A helical minibinder against a WXG100 protein from Ilumatobacter

The surface covered by the binder was a long, mostly hydrophobic strip formed by the target's helices. Leucine, valine, alanine and phenylalanine lined it, with a few polar and charged side chains among them, and a connecting loop contributed a tryptophan. The target was a WXG100 family type VII secretion target from Ilumatobacter, or possibly one domain of that protein.

Target sequence: MSGTHAVTPDELASLGGTLKAQIEAVNTIITSVDNPLGSIAWTGPAKEKFTQEWSGNFKSALVKLNEAFEVAGTDCERRAEGARIALG

Starting binder, 66 residues: QTFVERLKEEFKSKVRDLKKDHPEGQDKEKLDAALKKIEDKFVAFLDSLQSQPDPGFQKILDSLDQ

A model of the two together, with the target as the first chain:
Amino acid sequence: MSGTHAVTPDELASLGGTLKAQIEAVNTIITSVDNPLGSIAWTGPAKEKFTQEWSGNFKSALVKLNEAFEVAGTDCERRAEGARIALG
Amino acid sequence: QTFVERLKEEFKSKVRDLKKDHPEGQDKEKLDAALKKIEDKFVAFLDSLQSQPDPGFQKILDSLDQ
């Protein structure tokens, strides 16, 4: 009967909670790099290049990660609601 | 190579490049220590993503692979 693992509303809720926590962790790591990078006393072309790489590559990649987490979180909520309706 | 592995390796590479190119006359030990703290935080965060046990979460990370 249920010999395969079906996704339950509780499992969807658990994933949704994990995604929300990771969205906050991503935002925290962004500030954890932004703040010291802006305050470290150095100057010159190498600093400017690294700052551009941070903003254009690494921070941008973290933003894309958070967009994926937000889309997945919305999907979890929609699927959890659908599963609850079907069950009951 | 996964999205997280690639990002981690690229970040380490860029920090290494910065350590080579910073201007003379600045306190290299203090600058290198600050850069190490930044790198360690970034790498530890990425490692935590890979260590997340939820298989649904890992599928989301896999969707970012290229």

Every structure and every effect on binding described here was computed, not measured.

The binder's first helix lay along target F50, F58 and A61. Its second ran from target W42 past I29 to A25, and its third covered target L19, L65 and F69. Each variant was made from the best design so far, called the reference, and compared with it. Replacements always name binder residues.

1. L18->F + L61->I made the modelled interaction much weaker. In the first helix, phenylalanine kept the leucine's contacts with target W42, A46 and F50 and also reached K47. In the third, isoleucine still met target F69. Crowding near the target's loop is a possible cause, but the contacts did not show which replacement was responsible.

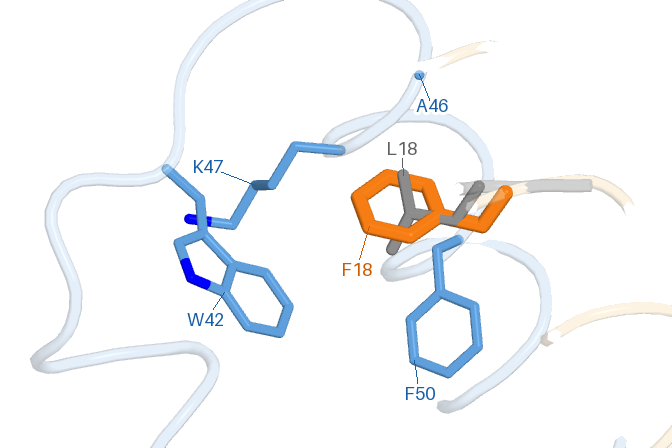
L18->F beside target W42, A46, K47 and F50, with the old side chain gray, the new one orange and target residues blue. The close-ups each come from a single predicted structure, whose polar contacts are dashed; the text counts only contacts that most of the models share.

2. D32->E + Q52->K left predicted affinity about the same. Binder position 32, in the second helix, made no lasting contact with either acid. In the following loop, glutamine had only brushed target T18 and Q22, whereas lysine rested against Q22, apparently to little effect.

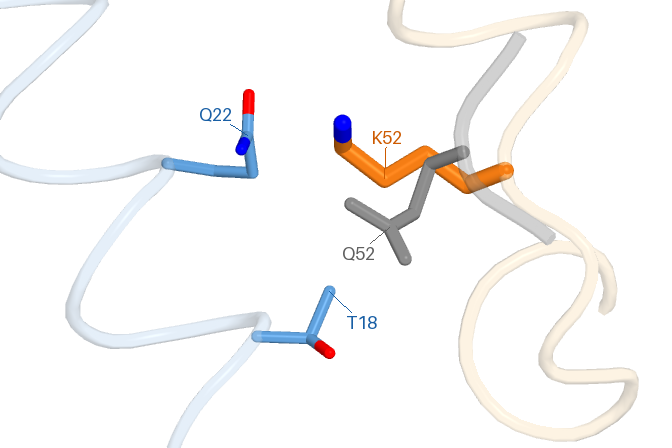
Q52->K beside target T18 and Q22.

3. L35->W was predicted to be harmless, but brought no gain. This second-helix leucine had leaned on target W42, while tryptophan lay against target L37 and F50 instead. The site seemed able to trade one set of hydrophobic contacts for another.

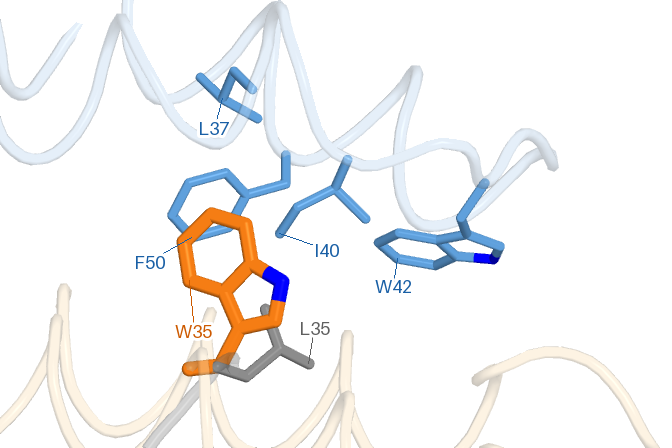
L35->W among target L37, I40, W42 and F50.

4. K14->I + F45->L was predicted to diminish binding sharply. In the first helix, isoleucine retained target E53 and F58 but lost F50, as did neighbouring binder V15. In the second, leucine touched target A25, V26 and I29, just as phenylalanine had. Less complete packing at either site could account for the decline.

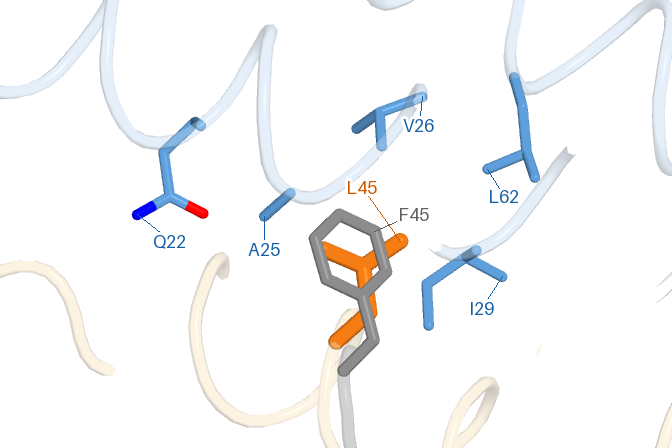
F45->L facing target A25, V26 and I29.

5. With F45->K alone, predicted affinity was much lower. Lysine left target A25 and V26 and lay against T28 and I29. A flexible chain ending in a charge was probably a poor substitute for an aromatic ring on this nonpolar patch.

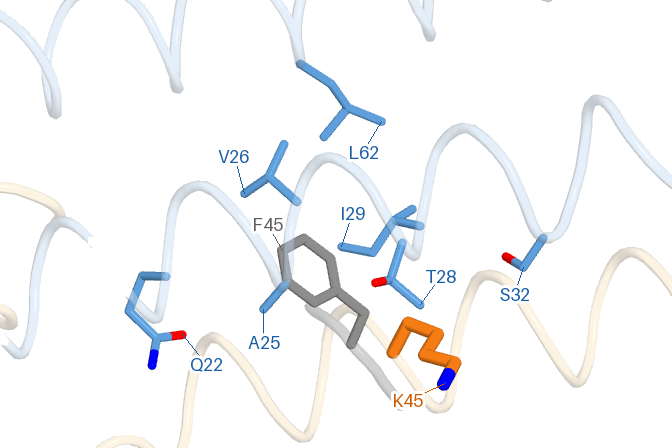
F45->K with target A25, V26, T28 and I29.

6. The variant L7->I + K14->P was expected to be a weaker binder. In the first helix, isoleucine only grazed target F58 and A61, where leucine had sat firmly. Proline kept the lysine's partners, target F50, E53 and F58, and binder D17 gained a salt bridge to target K49. Looser packing, strain from a proline within a helix, or both may have outweighed that gain.

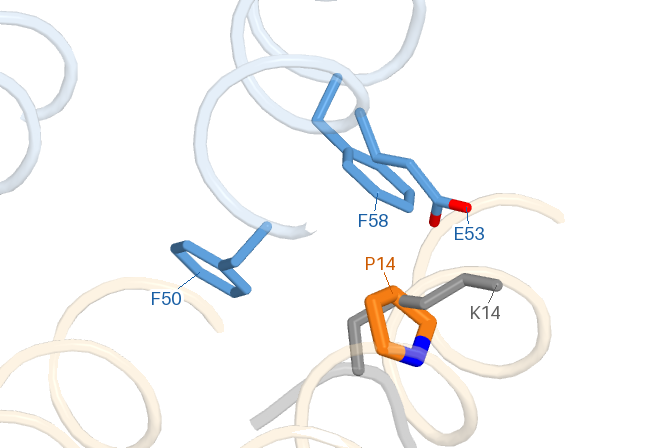
K14->P beside target F50, E53 and F58.

7. D21->L + F45->I weakened the modelled interaction greatly. At the end of the first helix, leucine scarcely reached target A46, which aspartate had contacted. Isoleucine held target A25 and I29 but exchanged V26 for T28. Loss of the ring was again a plausible cause, although this pair did not isolate it.

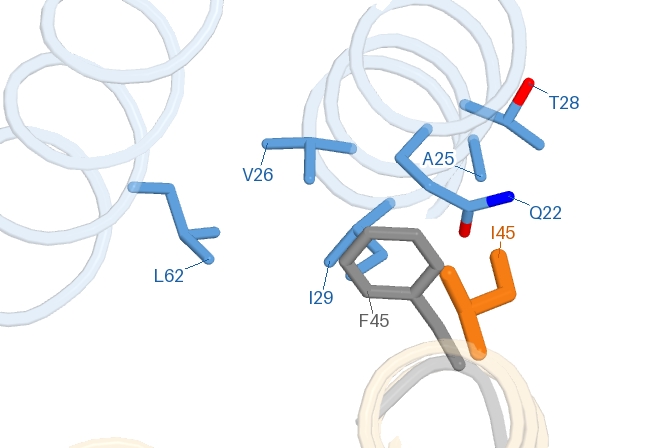
F45->I with target A25, V26, T28 and I29.

8. F57->N was predicted to be very harmful. This third-helix phenylalanine had spanned target L19, Q22 and F69, while asparagine reached only F69. Binder D54, I60 and L61 also lost their hold on target L15, L19 and F69, respectively. The large nonpolar ring therefore appeared to seat this whole end of the binder.

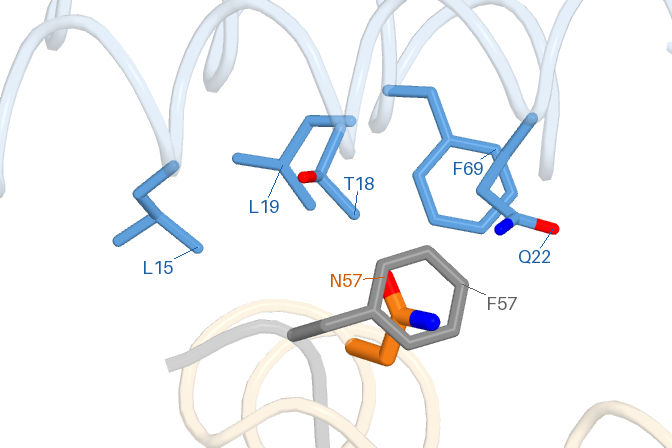
F57->N among target L15, L19, Q22 and F69.

9. K14->E + L31->V was predicted to boost binding, and this variant succeeded the starting design as the reference. Glutamate preserved the packing against target F50, E53 and F58 and formed a salt bridge with target K49, although it lay near the like charge of E53. Valine, in the second helix, still touched target W42, which binder D21 and P23 now also reached. Binder L49 gained target Q22. The benefit could have come from charge pairing, a closer fit around the tryptophan, or both.

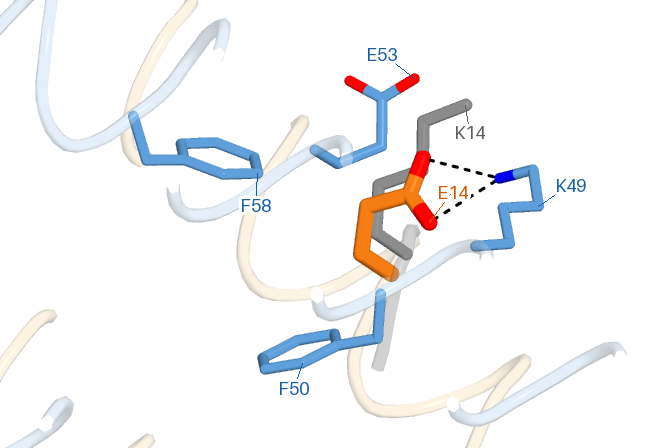
K14->E beside target K49, F50, E53 and F58.

10. E14->P + F45->W gave a far lower predicted affinity than the new reference. Proline lost the salt bridge to target K49 and the contact with F50. Tryptophan kept target V26 and I29, hydrogen-bonded to Q22 and reached L62 and L65, but left A25. Binder F3 and L7 both came away from target A61. A disturbed first helix or an oversized ring could explain the result.

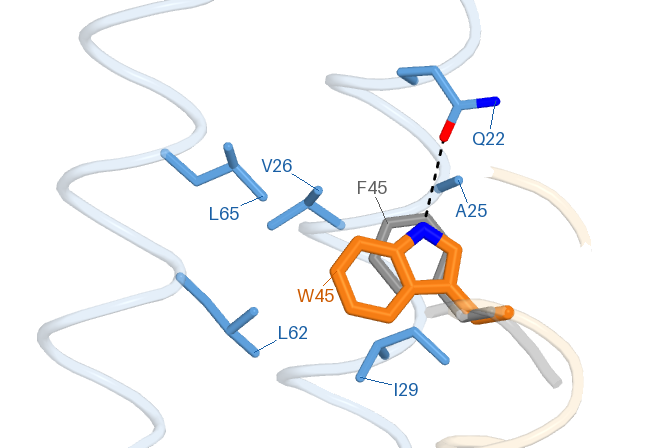
F45->W with target Q22, V26, I29, L62 and L65.

11. L18->T made the modelled interaction stronger and was carried forward, joining binder E14 and V31 in the reference. Threonine kept target W42 and F50 while giving up A46. In the second helix, binder A34 gained target I40, and binder L35 settled against target W42 and F50. The smaller residue may have let its neighbours approach the target, a reading consistent with the decline when phenylalanine occupied this position in variant 1.

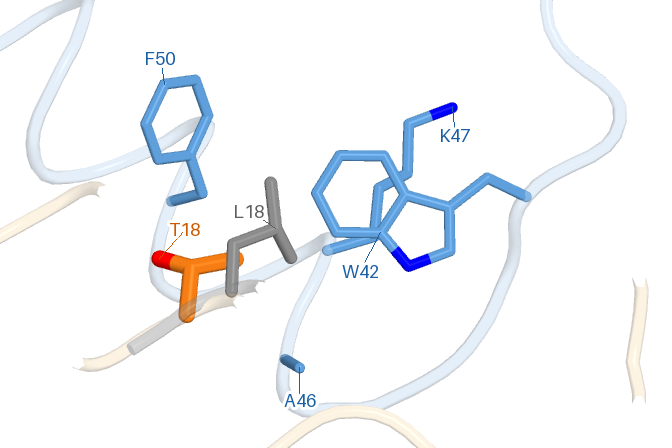
L18->T beside target W42, A46 and F50.

12. F45->K + G56->E was predicted to be harmful. Lysine again abandoned target A25 and V26, lying along T28, I29 and S32, and binder F42 lost target F58 and L62. Early in the third helix, glutamate pressed against target L15, which glycine had hardly touched. Any benefit there was apparently too small to offset the missing ring.

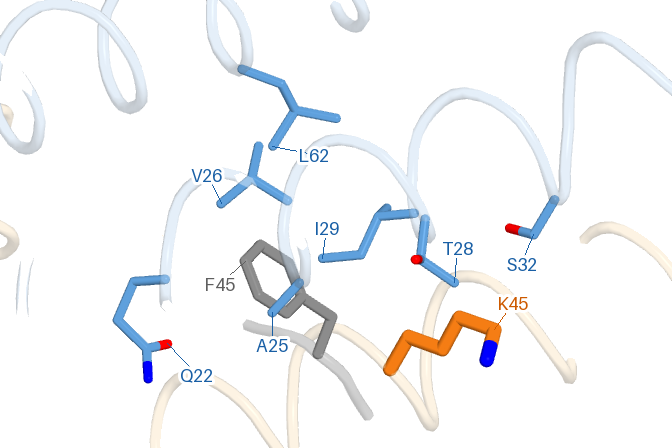
F45->K with target A25, V26, T28, I29 and S32.

13. F45->K + Q52->K was expected to yield a much weaker binder. Binder K45 made the same shift toward target T28 and S32, and binder F42 again lost target F58 and L62. Binder K52 only skimmed target Q22. The contacts did not explain why this pair fared worse than the preceding one.

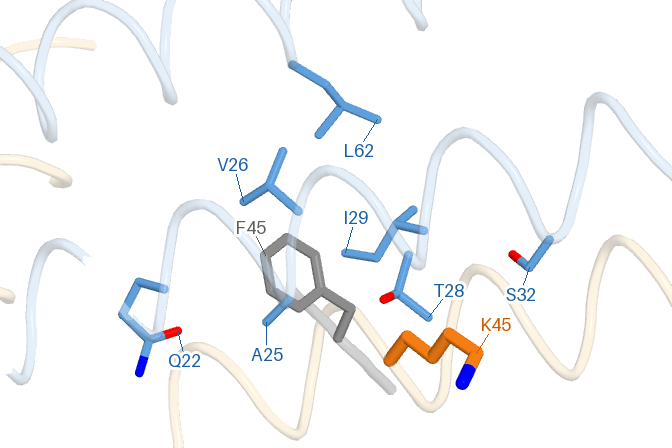
F45->K with target Q22, T28, I29 and S32.

14. E14->D made little difference to predicted affinity, and the reference kept glutamate. The shorter acid stayed against target F50, E53 and F58 but no longer formed the salt bridge to K49. That bridge thus seemed dispensable, which cautions against crediting it with the gain in variant 9.

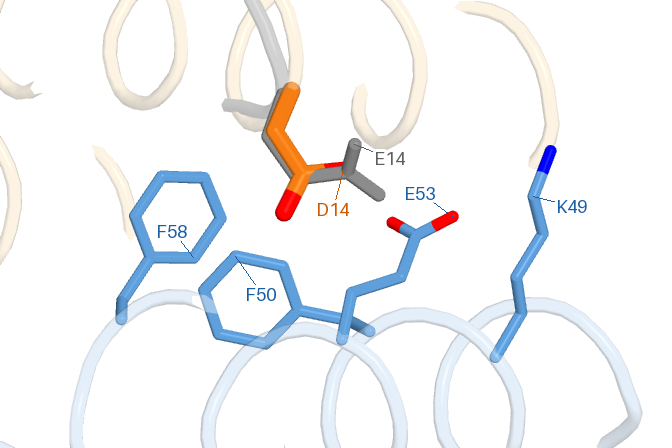
E14->D beside target K49, F50, E53 and F58.

15. After E10->T, the modelled interaction was essentially unchanged. Both side chains lay against target F58 from the first helix, suggesting that this contact relied on their carbon atoms and did not need a charge.

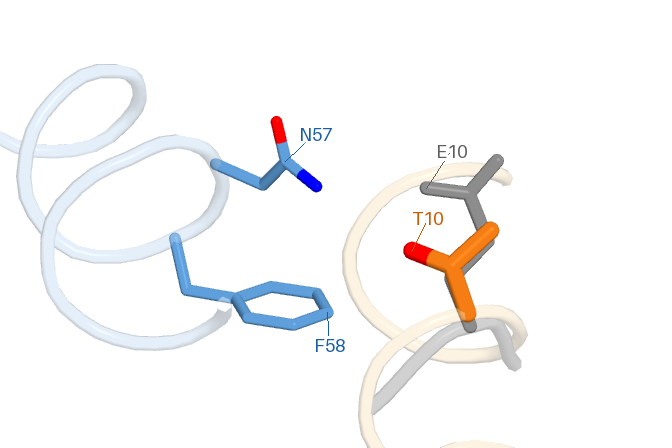
E10->T beside target N57 and F58.

16. F42->L + F45->Y was predicted to be harmless, though not helpful enough to be kept. In the second helix, leucine retained target L62 and exchanged W54 and F58 for I29. Tyrosine preserved the ring's contacts with target A25, V26 and I29 and added a hydrogen bond to Q22. Farther off, binder Q26 hydrogen-bonded to target T43. Tyrosine was probably tolerated because its shape is so close to that of phenylalanine.

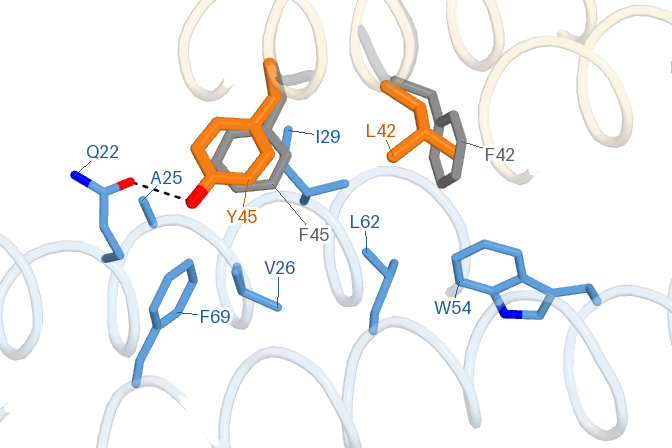
F42->L + F45->Y with target Q22, A25, V26, I29, W54 and L62.

17. F45->K, made alone in the current reference, again lowered predicted affinity. Lysine lay on target T28 and I29, away from A25 and V26, while binder F42 slid from target F58 and L62 to I29. The replacements adopted near the target's loop evidently did not make up for losing this ring.

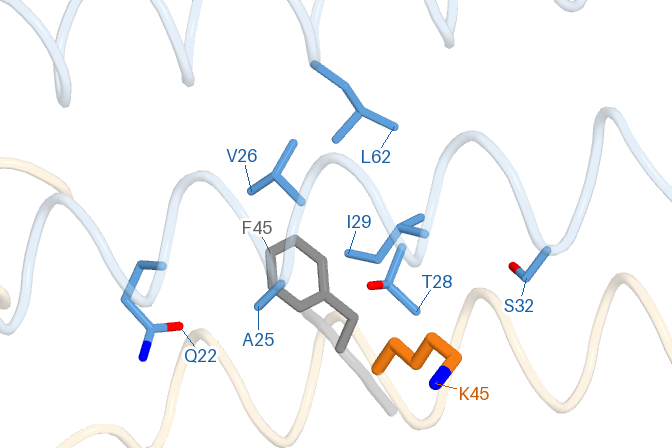
F45->K with target A25, V26, T28, I29 and L62.

18. The I60->Y variant was expected to bind about as well as the reference. In the third helix, tyrosine kept target L19, F69 and A72, lost L15, and hydrogen-bonded to the backbone of target A68. The polar gain may simply have balanced the lost packing.

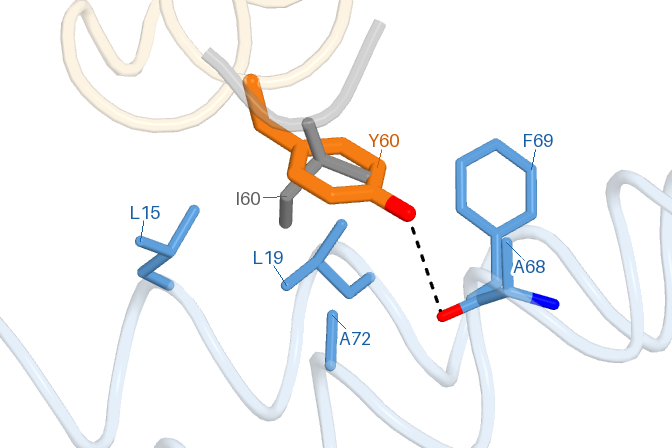
I60->Y among target L15, L19, A68, F69 and A72.

19. E10->Q was predicted neither to boost nor to diminish binding appreciably. The neutral amide rested on target F58 as the acid had, supporting the inference that charge mattered little here.

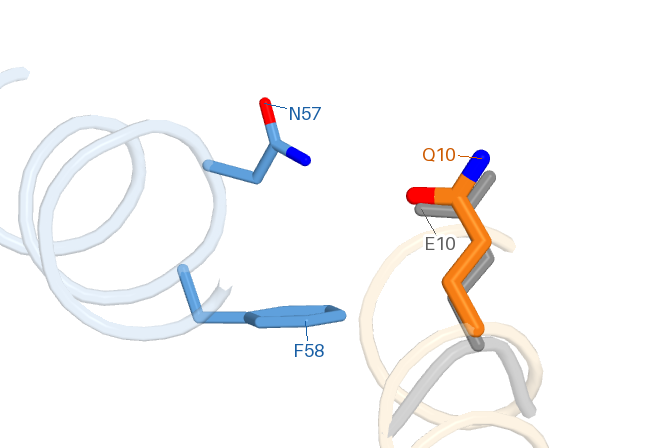
E10->Q beside target N57 and F58.

The best design overall was variant 11, carrying K14->E + L18->T + L31->V. Its predicted affinity was much higher than that of the starting binder, and its interface was modelled with confidence.

Final binder: QTFVERLKEEFKSEVRDTKKDHPEGQDKEKVDAALKKIEDKFVAFLDSLQSQPDPGFQKILDSLDQ

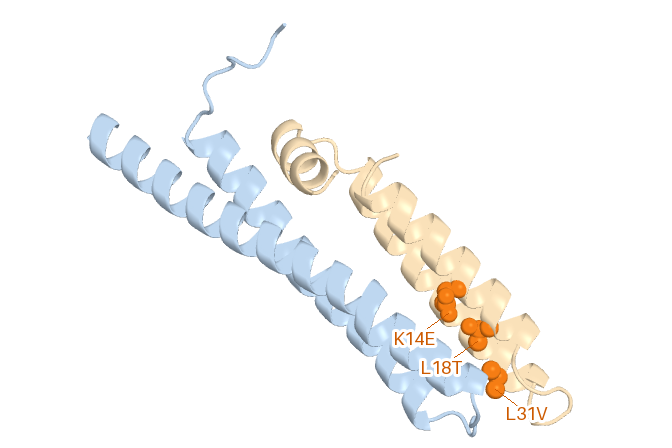
The final complex, with the target pale blue, the binder pale orange and the side chains that differ from the start as orange spheres.

Against this target, the predictions favored continuous hydrophobic cover anchored by aromatic rings. Binder position 45 was best served by phenylalanine over target A25, V26 and I29, with tyrosine tolerated alongside F42->L. Position 57 favored phenylalanine over a small polar residue against target L19, Q22 and F69. Binder L7, F11, I38, F42, I60 and L64 supplied much of the remaining nonpolar cover, although F11, I38 and L64 were never varied.

Near target W42 and F50, the predictions favored a small threonine at binder position 18, and an acid at 14 together with valine at 31. Binder positions 10, 32, 35, 52 and 60 accepted other side chains without predicted gain, and an added hydrogen bond or salt bridge did not reliably help. The clearest things to avoid were lysine at 45 and asparagine at 57. Leucine, isoleucine or tryptophan at 45, proline or isoleucine at 14, and phenylalanine at 18 were also suspect, but appeared only in pairs of replacements, so their separate costs remained uncertain.